Scientist: The binder covers a run of strands and an adjoining loop on a DUF4139 domain-containing protein from Chloroflexota. Here is the target: MGDKRRIHYGYKIEIENLRDTPQTIFVRDHIPVPRDEQIKVKLEASEPKPSEQSNLNQLEWKMTINANSKQTIKYEFSVEHPRVMDVVGLP

The starting binder is this nanobody: QVQLQESGGGLVQPGGSLRLSCAASGTSSISYAVGWYRQAPGKERELVASIIAGGVIIYAESVEGRFTISRDNVKNTLYLQMNSLKPEDTAMYYCRDRFTGSWGQGTQVTVSS

In silico complex, binder last:
Amino acid sequence: MGDKRRIHYGYKIEIENLRDTPQTIFVRDHIPVPRDEQIKVKLEASEPKPSEQSNLNQLEWKMTINANSKQTIKYEFSVEHPRVMDVVGLP
Amino acid sequence: QVQLQESGGGLVQPGGSLRLSCAASGTSSISYAVGWYRQAPGKERELVASIIAGGVIIYAESVEGRFTISRDNVKNTLYLQMNSLKPEDTAMYYCRDRFTGSWGQGTQVTVSS
Repeated sequence: MGDKRRIHYGYKIEIENLRDTPQTIFVRDHIPVPRDEQIKVKLEASEPKPSEQSNLNQLEWKMTINANSKQTIKYEFSVEHPRVMDVVGLP
Repeated sequence: QVQLQESGGGLVQPGGSLRLSCAASGTSSISYAVGWYRQAPGKERELVASIIAGGVIIYAESVEGRFTISRDNVKNTLYLQMNSLKPEDTAMYYCRDRFTGSWGQGTQVTVSS
């Protein structure tokens, strides 16, 4: 409907293991937490999928990165809000 | 040239907590790619926690859920909050700025009963 605005955000996280042995790590990022019931924030896609998404919109990936290799995480979220609302704290 | 100074280490019982600090000296800022590493005697330095571009945080599996990395951009200081400490956390802890390749001199953390 024309009374709402929806914005999509895409991110790429690239992590390189410079050691000669595989490394298991936890990667954390976050997406906005709505402070008003009329604001909707949704994780639309993630490759790989997060191991966990908290109710405070923290994203966590558990990953093992082979020796001398890199891994890429790509994810996308959207924010929907009424057009008359001035939303702060977005990317 | 960036000089990094760690502080906050000490002797603590298992289950205890410590907060490490890393401050950059002079006119330099801590860069976007900063982290904490540790080295136990006879072992290689290993990553503990890092903040990378965009504010993404990385933790080693061995510390996940117990340690929290954070940065105060006003004070130009990197922190490592260490909770539920275990004897295997005993090590010299270093901060590193990856852009400059600089290391601090380290702060000793010893966890024993």

How do they meet, numbering each chain sequentially rather than by an antibody scheme?

Colleague: Every structure and binding effect here comes from computation, not measurement. The binder's CDR2 and the framework after it lie along a target strand, with backbone hydrogen bonds from binder Ile57, Tyr59 and Glu61 to target Arg28, Phe26 and Thr24, respectively. Each mutant makes one swap in the current lead, the best design so far, and is compared with it.

Scientist: What does V56L do, in CDR2?

Colleague: It is predicted to be very harmful. The binder's Val56 rests against target Ile13 and Asp29, but with leucine no reliable binding arrangement emerges. The longer side chain may not fit.

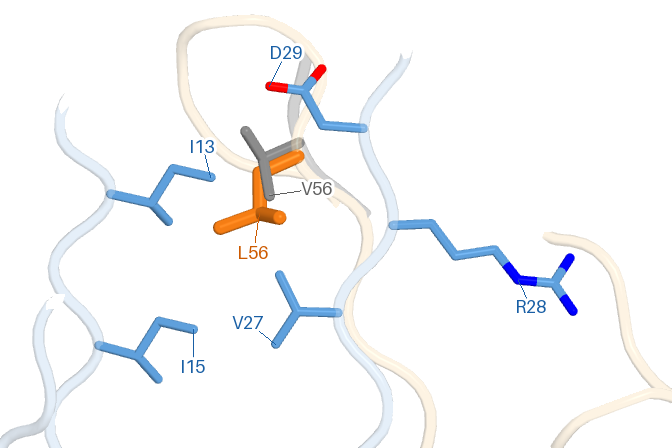
V56L overlaid on the earlier pose, with the old side chain gray, the new one orange, and target residues including Ile13 and Asp29 blue. These views use one predicted model apiece and draw its polar contacts as dashes; the description keeps to bonds found in a majority of the models.

Scientist: And a charge there, V56D?

Colleague: Predicted affinity falls. The binder docks differently, and Asp56 trades valine's partners for a salt bridge with target Lys12 and contact with Lys74. A carboxylate probably sits poorly between the target's oily Ile13 and acidic Asp29.

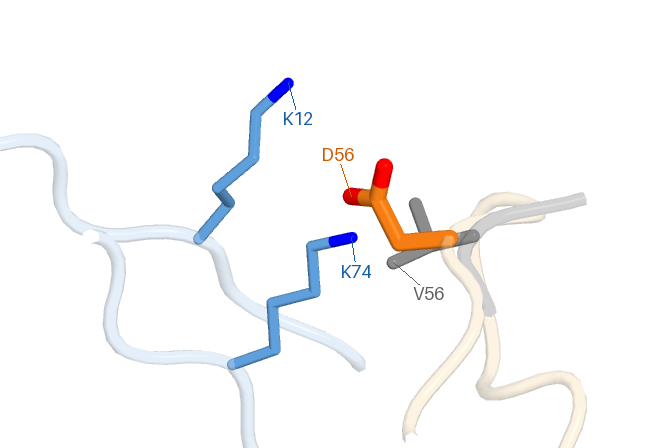
V56D with target Lys12 and Lys74, the old binder overlaid on the new pose.

Scientist: What about Y59W, also in CDR2?

Colleague: That mutant outperforms in silico and becomes the current lead. Tyrosine lay against target Arg28. Tryptophan keeps that contact and the backbone bond to Phe26, and also presses on target Phe26 and Glu60. Its broader ring seems to cover enough surface to outweigh losing the salt bridge from binder Glu64 to target Arg28.

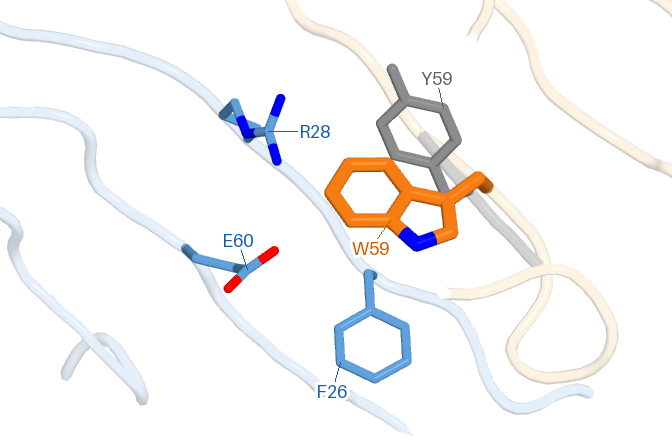
Y59W with target Phe26, Arg28 and Glu60.

Scientist: With Trp59 in place, how does V56D fare?

Colleague: It is predicted to impair binding severely. Valine's contacts with target Ile13 and Asp29 give way to no dependable pose at all, again suggesting that a negative charge is unwelcome here.

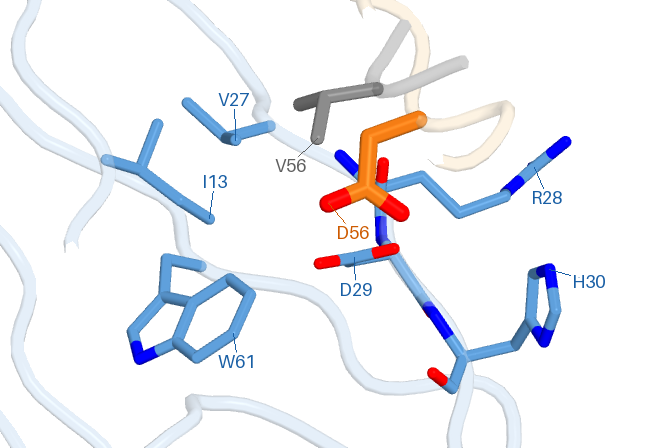
V56D overlaid on the earlier pose, near target Ile13, Val27 and Asp29.

Scientist: And V56I?

Colleague: It underperforms in silico. Isoleucine touches target Ile13 and Asp29 just as valine does, so the contacts don't explain the drop. Even one extra carbon may crowd the spot.

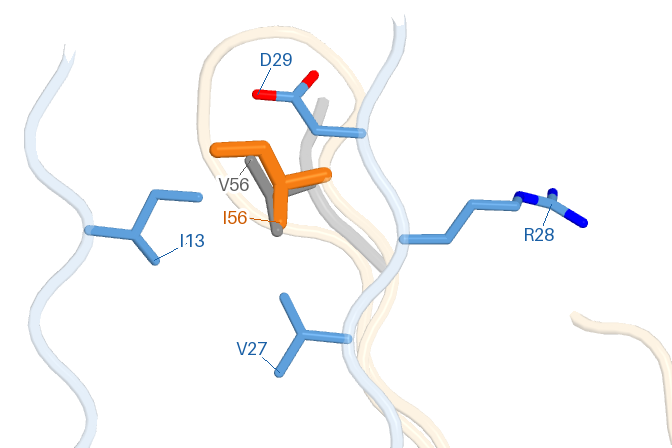
V56I with target Ile13, Val27, Arg28 and Asp29.

Scientist: What happens with I58Y, further along CDR2?

Colleague: Predicted affinity falls sharply. In the current lead, Ile58 nestles against target Val27, whereas the tyrosine mutant cannot be placed with confidence. A rigid ring with a polar tip is probably too much for this aliphatic patch.

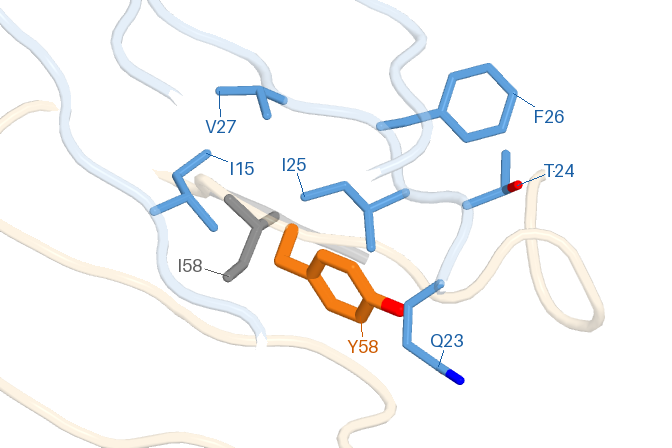
I58Y overlaid on the earlier pose, near target Ile15, Ile25 and Val27.

Scientist: How does V56L do alongside Trp59?

Colleague: It is predicted to be very harmful. This time leucine does reach valine's partners, target Ile13 and Asp29, so no lost contact accounts for it. Touching the same residues need not mean fitting them comfortably.

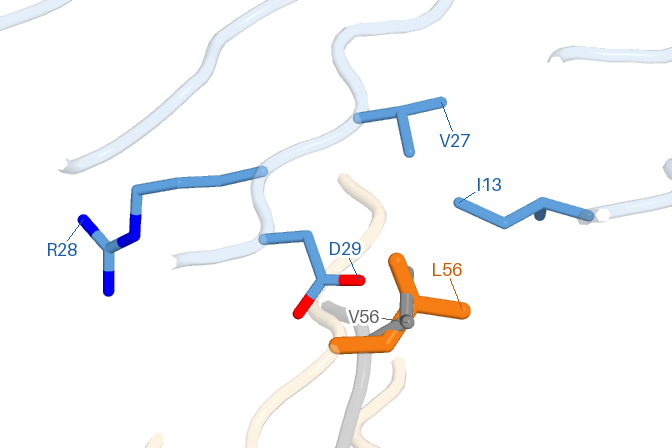
V56L with target Ile13, Val27, Arg28 and Asp29.

Scientist: What about I57T, in CDR2?

Colleague: The swap is predicted to impair binding. Threonine retains isoleucine's backbone bond to target Arg28. Binder Glu64 regains its salt bridge with that arginine, but Trp59 loses touch with target Glu60. A smaller, polar neighbor may support the tryptophan less well.

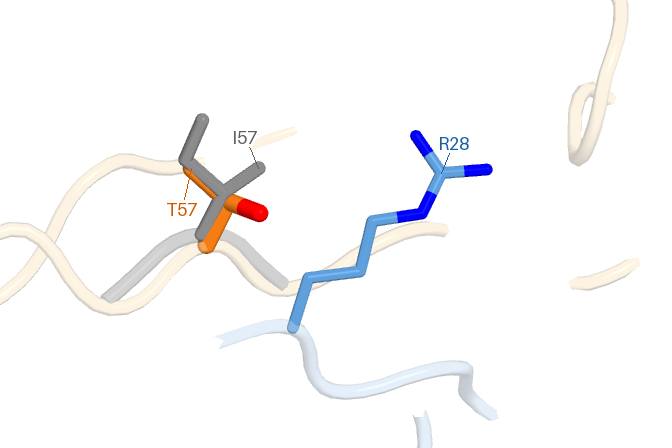
I57T with target Arg28.

Scientist: And W59M?

Colleague: It underperforms badly in silico. Methionine keeps the backbone bond but loses the ring's packing against target Phe26, Arg28 and Glu60. Binder Ile58 also leaves target Val27, and binder Arg45 loses a backbone hydrogen bond to target Arg19.

Binder Glu46 and Glu64 gain salt bridges with target Arg19 and Arg28, respectively, and binder Leu47 gains a backbone hydrogen bond to target Gln23. Apparently these polar links cannot replace a broad, flat surface.

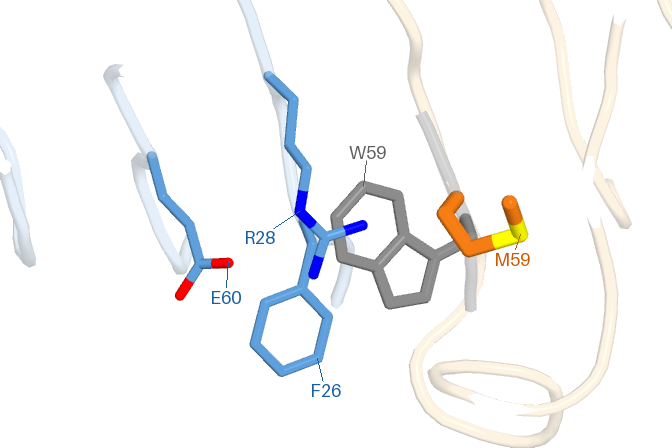
W59M with target Phe26, Arg28 and Glu60.

Scientist: What does W59L give?

Colleague: Predicted affinity falls. Leucine likewise holds the backbone bond to target Phe26 without any of tryptophan's packing. Binder Ile58 again parts from target Val27, while the salt bridge from binder Glu64 to target Arg28 returns. Hydrophobicity alone seems insufficient here.

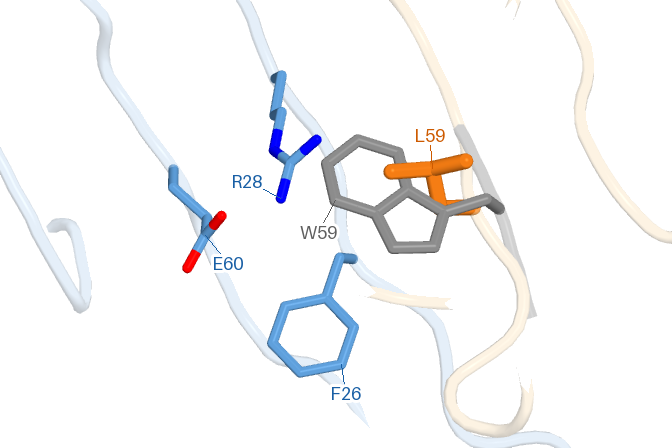
W59L with target Phe26, Arg28 and Glu60.

Scientist: How about I57L?

Colleague: It is predicted to be helpful, so it joins Trp59 in the current lead. The backbone bond to target Arg28 stays, and the changes appear in the binder's framework. Tyr37 now meets target Leu18, Glu44 meets target Asp20, and Glu46 meets target Arg19. Binder Glu64 no longer sits close to the like-charged target Glu60, though binder Arg45 loses its backbone bond to target Arg19. Leucine may let the binder settle more snugly against the target's loop.

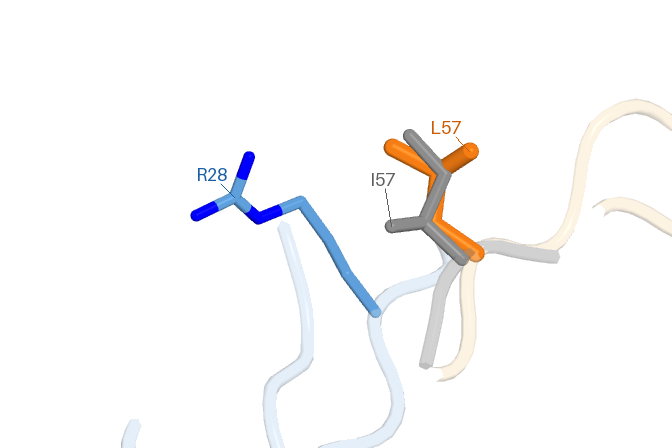
I57L with target Arg28.

Scientist: Over in CDR3, what does R98F do?

Colleague: That mutant underperforms in silico. Arg98 only grazes target Glu14, and phenylalanine finds no lasting partner. A positive charge near that glutamate may be useful even without close contact.

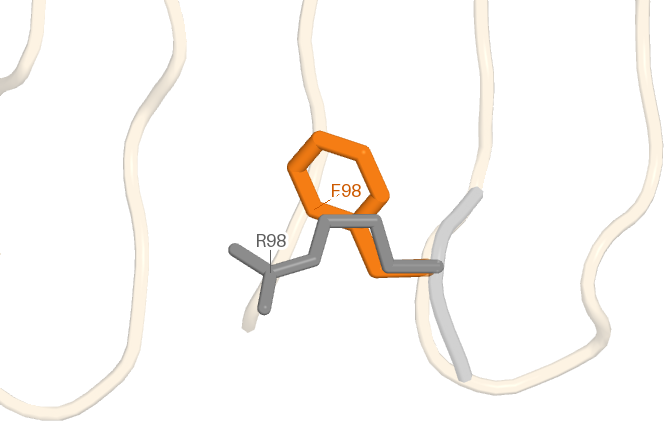
R98F with the old binder overlaid on the new pose and no target residue near enough to draw.

Scientist: And W59G?

Colleague: Predicted affinity drops steeply. Glycine removes the ring that covered target Phe26, Arg28 and Glu60, and no convincing complex forms. Its flexibility could also loosen the strand pairing.

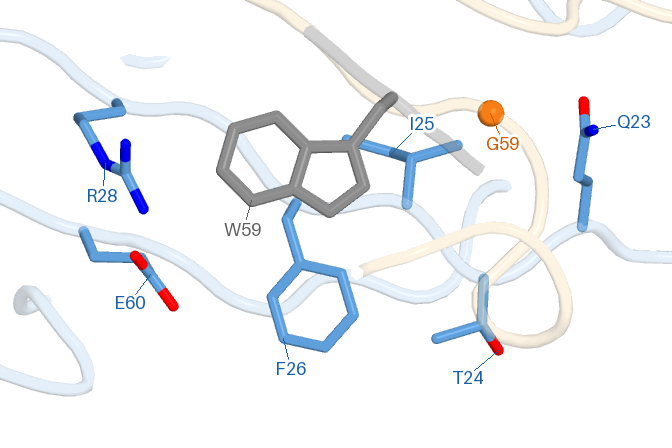
W59G overlaid on the earlier pose, near target Phe26, Arg28 and Glu60.

Scientist: What about I58M?

Colleague: It is predicted to be harmful. Isoleucine lies against target Ile15 and Val27 in the current lead, and so does methionine, leaving no explanation in the contacts. Isoleucine's compact, branched shape may suit a strand and this patch better.

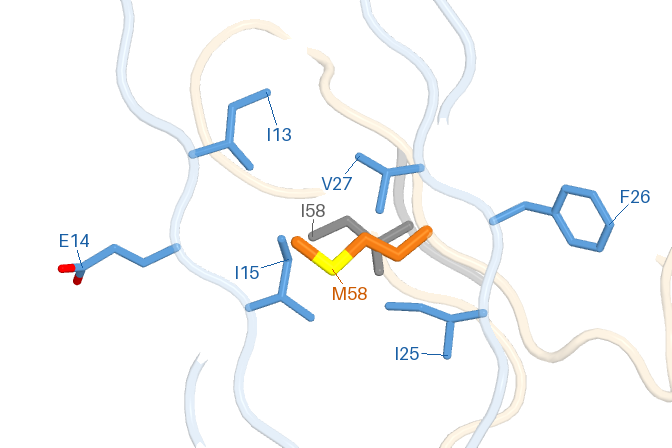
I58M with target Ile15, Ile25 and Val27.

Scientist: How does R98Y fare?

Colleague: It is predicted to impair binding. Arginine's light touch on target Glu14 goes, and tyrosine makes no stable contact. Binder Ile58 picks up target Ile25, but the framework's packing against target Leu18, Arg19 and Asp20 is lost, and binder Glu64 is again near target Glu60. The swap seems to shift the wider interface.

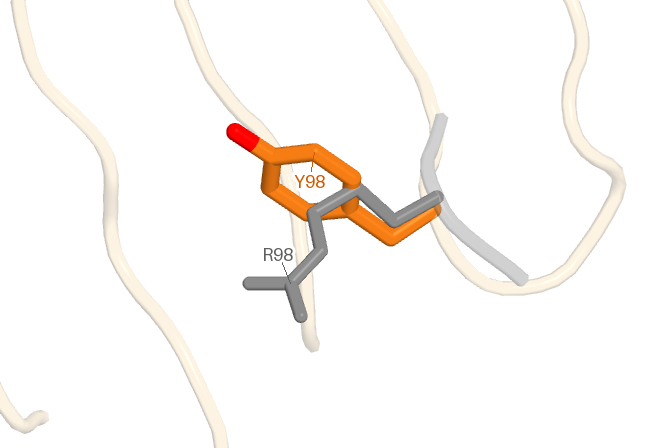
R98Y with the old binder overlaid on the new pose and no target residue within drawing range.

Scientist: And V56P?

Colleague: Proline is predicted to improve binding, and it is carried into the current lead with Leu57 and Trp59. It touches target Ile13 and Asp29 as valine did, so the contacts don't reveal why. It is compact and uncharged, which fits the other results here, and its ring may hold CDR2 in a suitable shape.

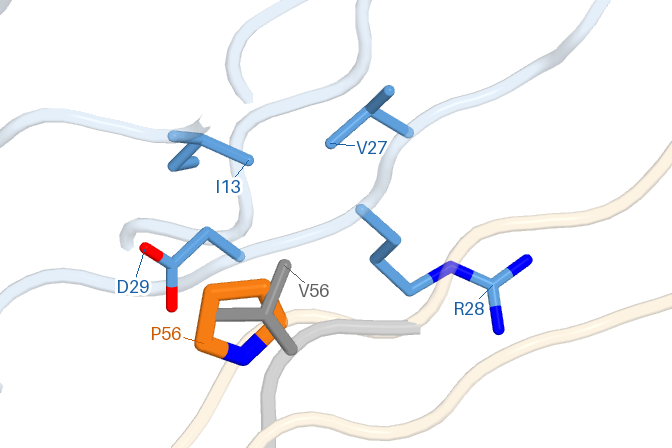
V56P with target Ile13, Val27, Arg28 and Asp29.

Scientist: What happens next door, with G55L?

Colleague: It is predicted to be very harmful. Binder Gly55 just brushes target Arg28, Asp29 and His30, and with leucine no trustworthy pose is found. There may be no room for a large side chain, or the loop may need backbone angles that favor glycine.

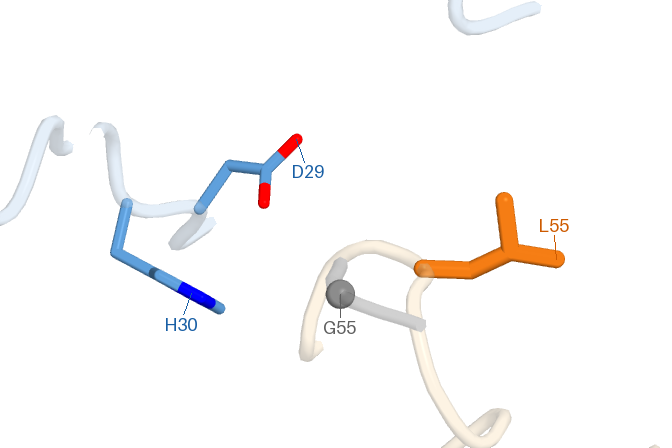
G55L overlaid on the earlier pose, near target Asp29 and His30.

Scientist: What about R98G?

Colleague: Predicted affinity falls. In the current lead, Arg98 hydrogen-bonds to the backbone of target Glu14. Glycine makes no consistent contact, although binder Ile58 gains one with target Ile25. Since removing the side chain and substituting rings both hurt the prediction, arginine's reach and charge probably matter.

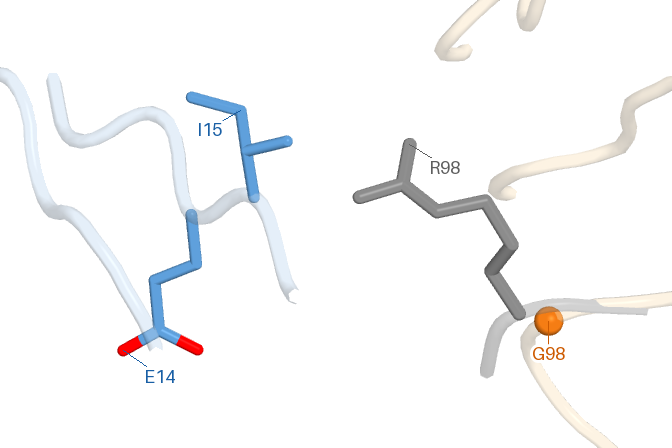
R98G with target Glu14 and Ile15.

Scientist: Which design comes out best overall?

Colleague: The one carrying V56P, I57L and Y59W, which far outperforms the start in silico and has a confidently modelled interface. Its sequence is: QVQLQESGGGLVQPGGSLRLSCAASGTSSISYAVGWYRQAPGKERELVASIIAGGPLIWAESVEGRFTISRDNVKNTLYLQMNSLKPEDTAMYYCRDRFTGSWGQGTQVTVSS

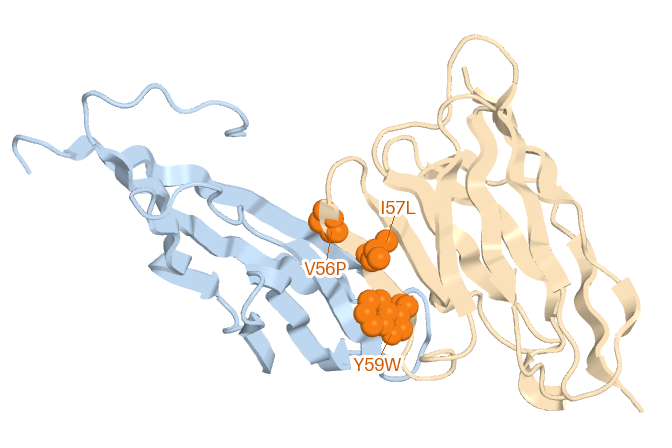
The whole final complex, with the target pale blue, the binder pale orange, and the V56P, I57L and Y59W side chains as orange spheres.

Scientist: So what does this target want from a binder?

Colleague: The predictions favor pairing with its strand at Thr24, Phe26 and Arg28, backed by well-fitted side chains. On the binder, that means compact proline at 56 against target Ile13 and Asp29, leucine at 57, isoleucine at 58 against target Ile15 and Val27, and a broad aromatic ring, preferably tryptophan, at 59 over target Phe26 and Arg28. They also favor keeping binder Gly55, and Arg98 within reach of target Glu14.

Around that core, binder Tyr37 and Trp103 cover target Leu18, while binder Glu46, Glu61 and Arg96 form salt bridges with target Arg19, Lys62 and Glu16, respectively, though no swap tests those positions.

The predictions argue against bulk at binder position 55, larger side chains or a negative charge at 56, threonine at 57, tyrosine or methionine at 58, and giving up the ring at 59 or the arginine at 98, even when new contacts appear elsewhere.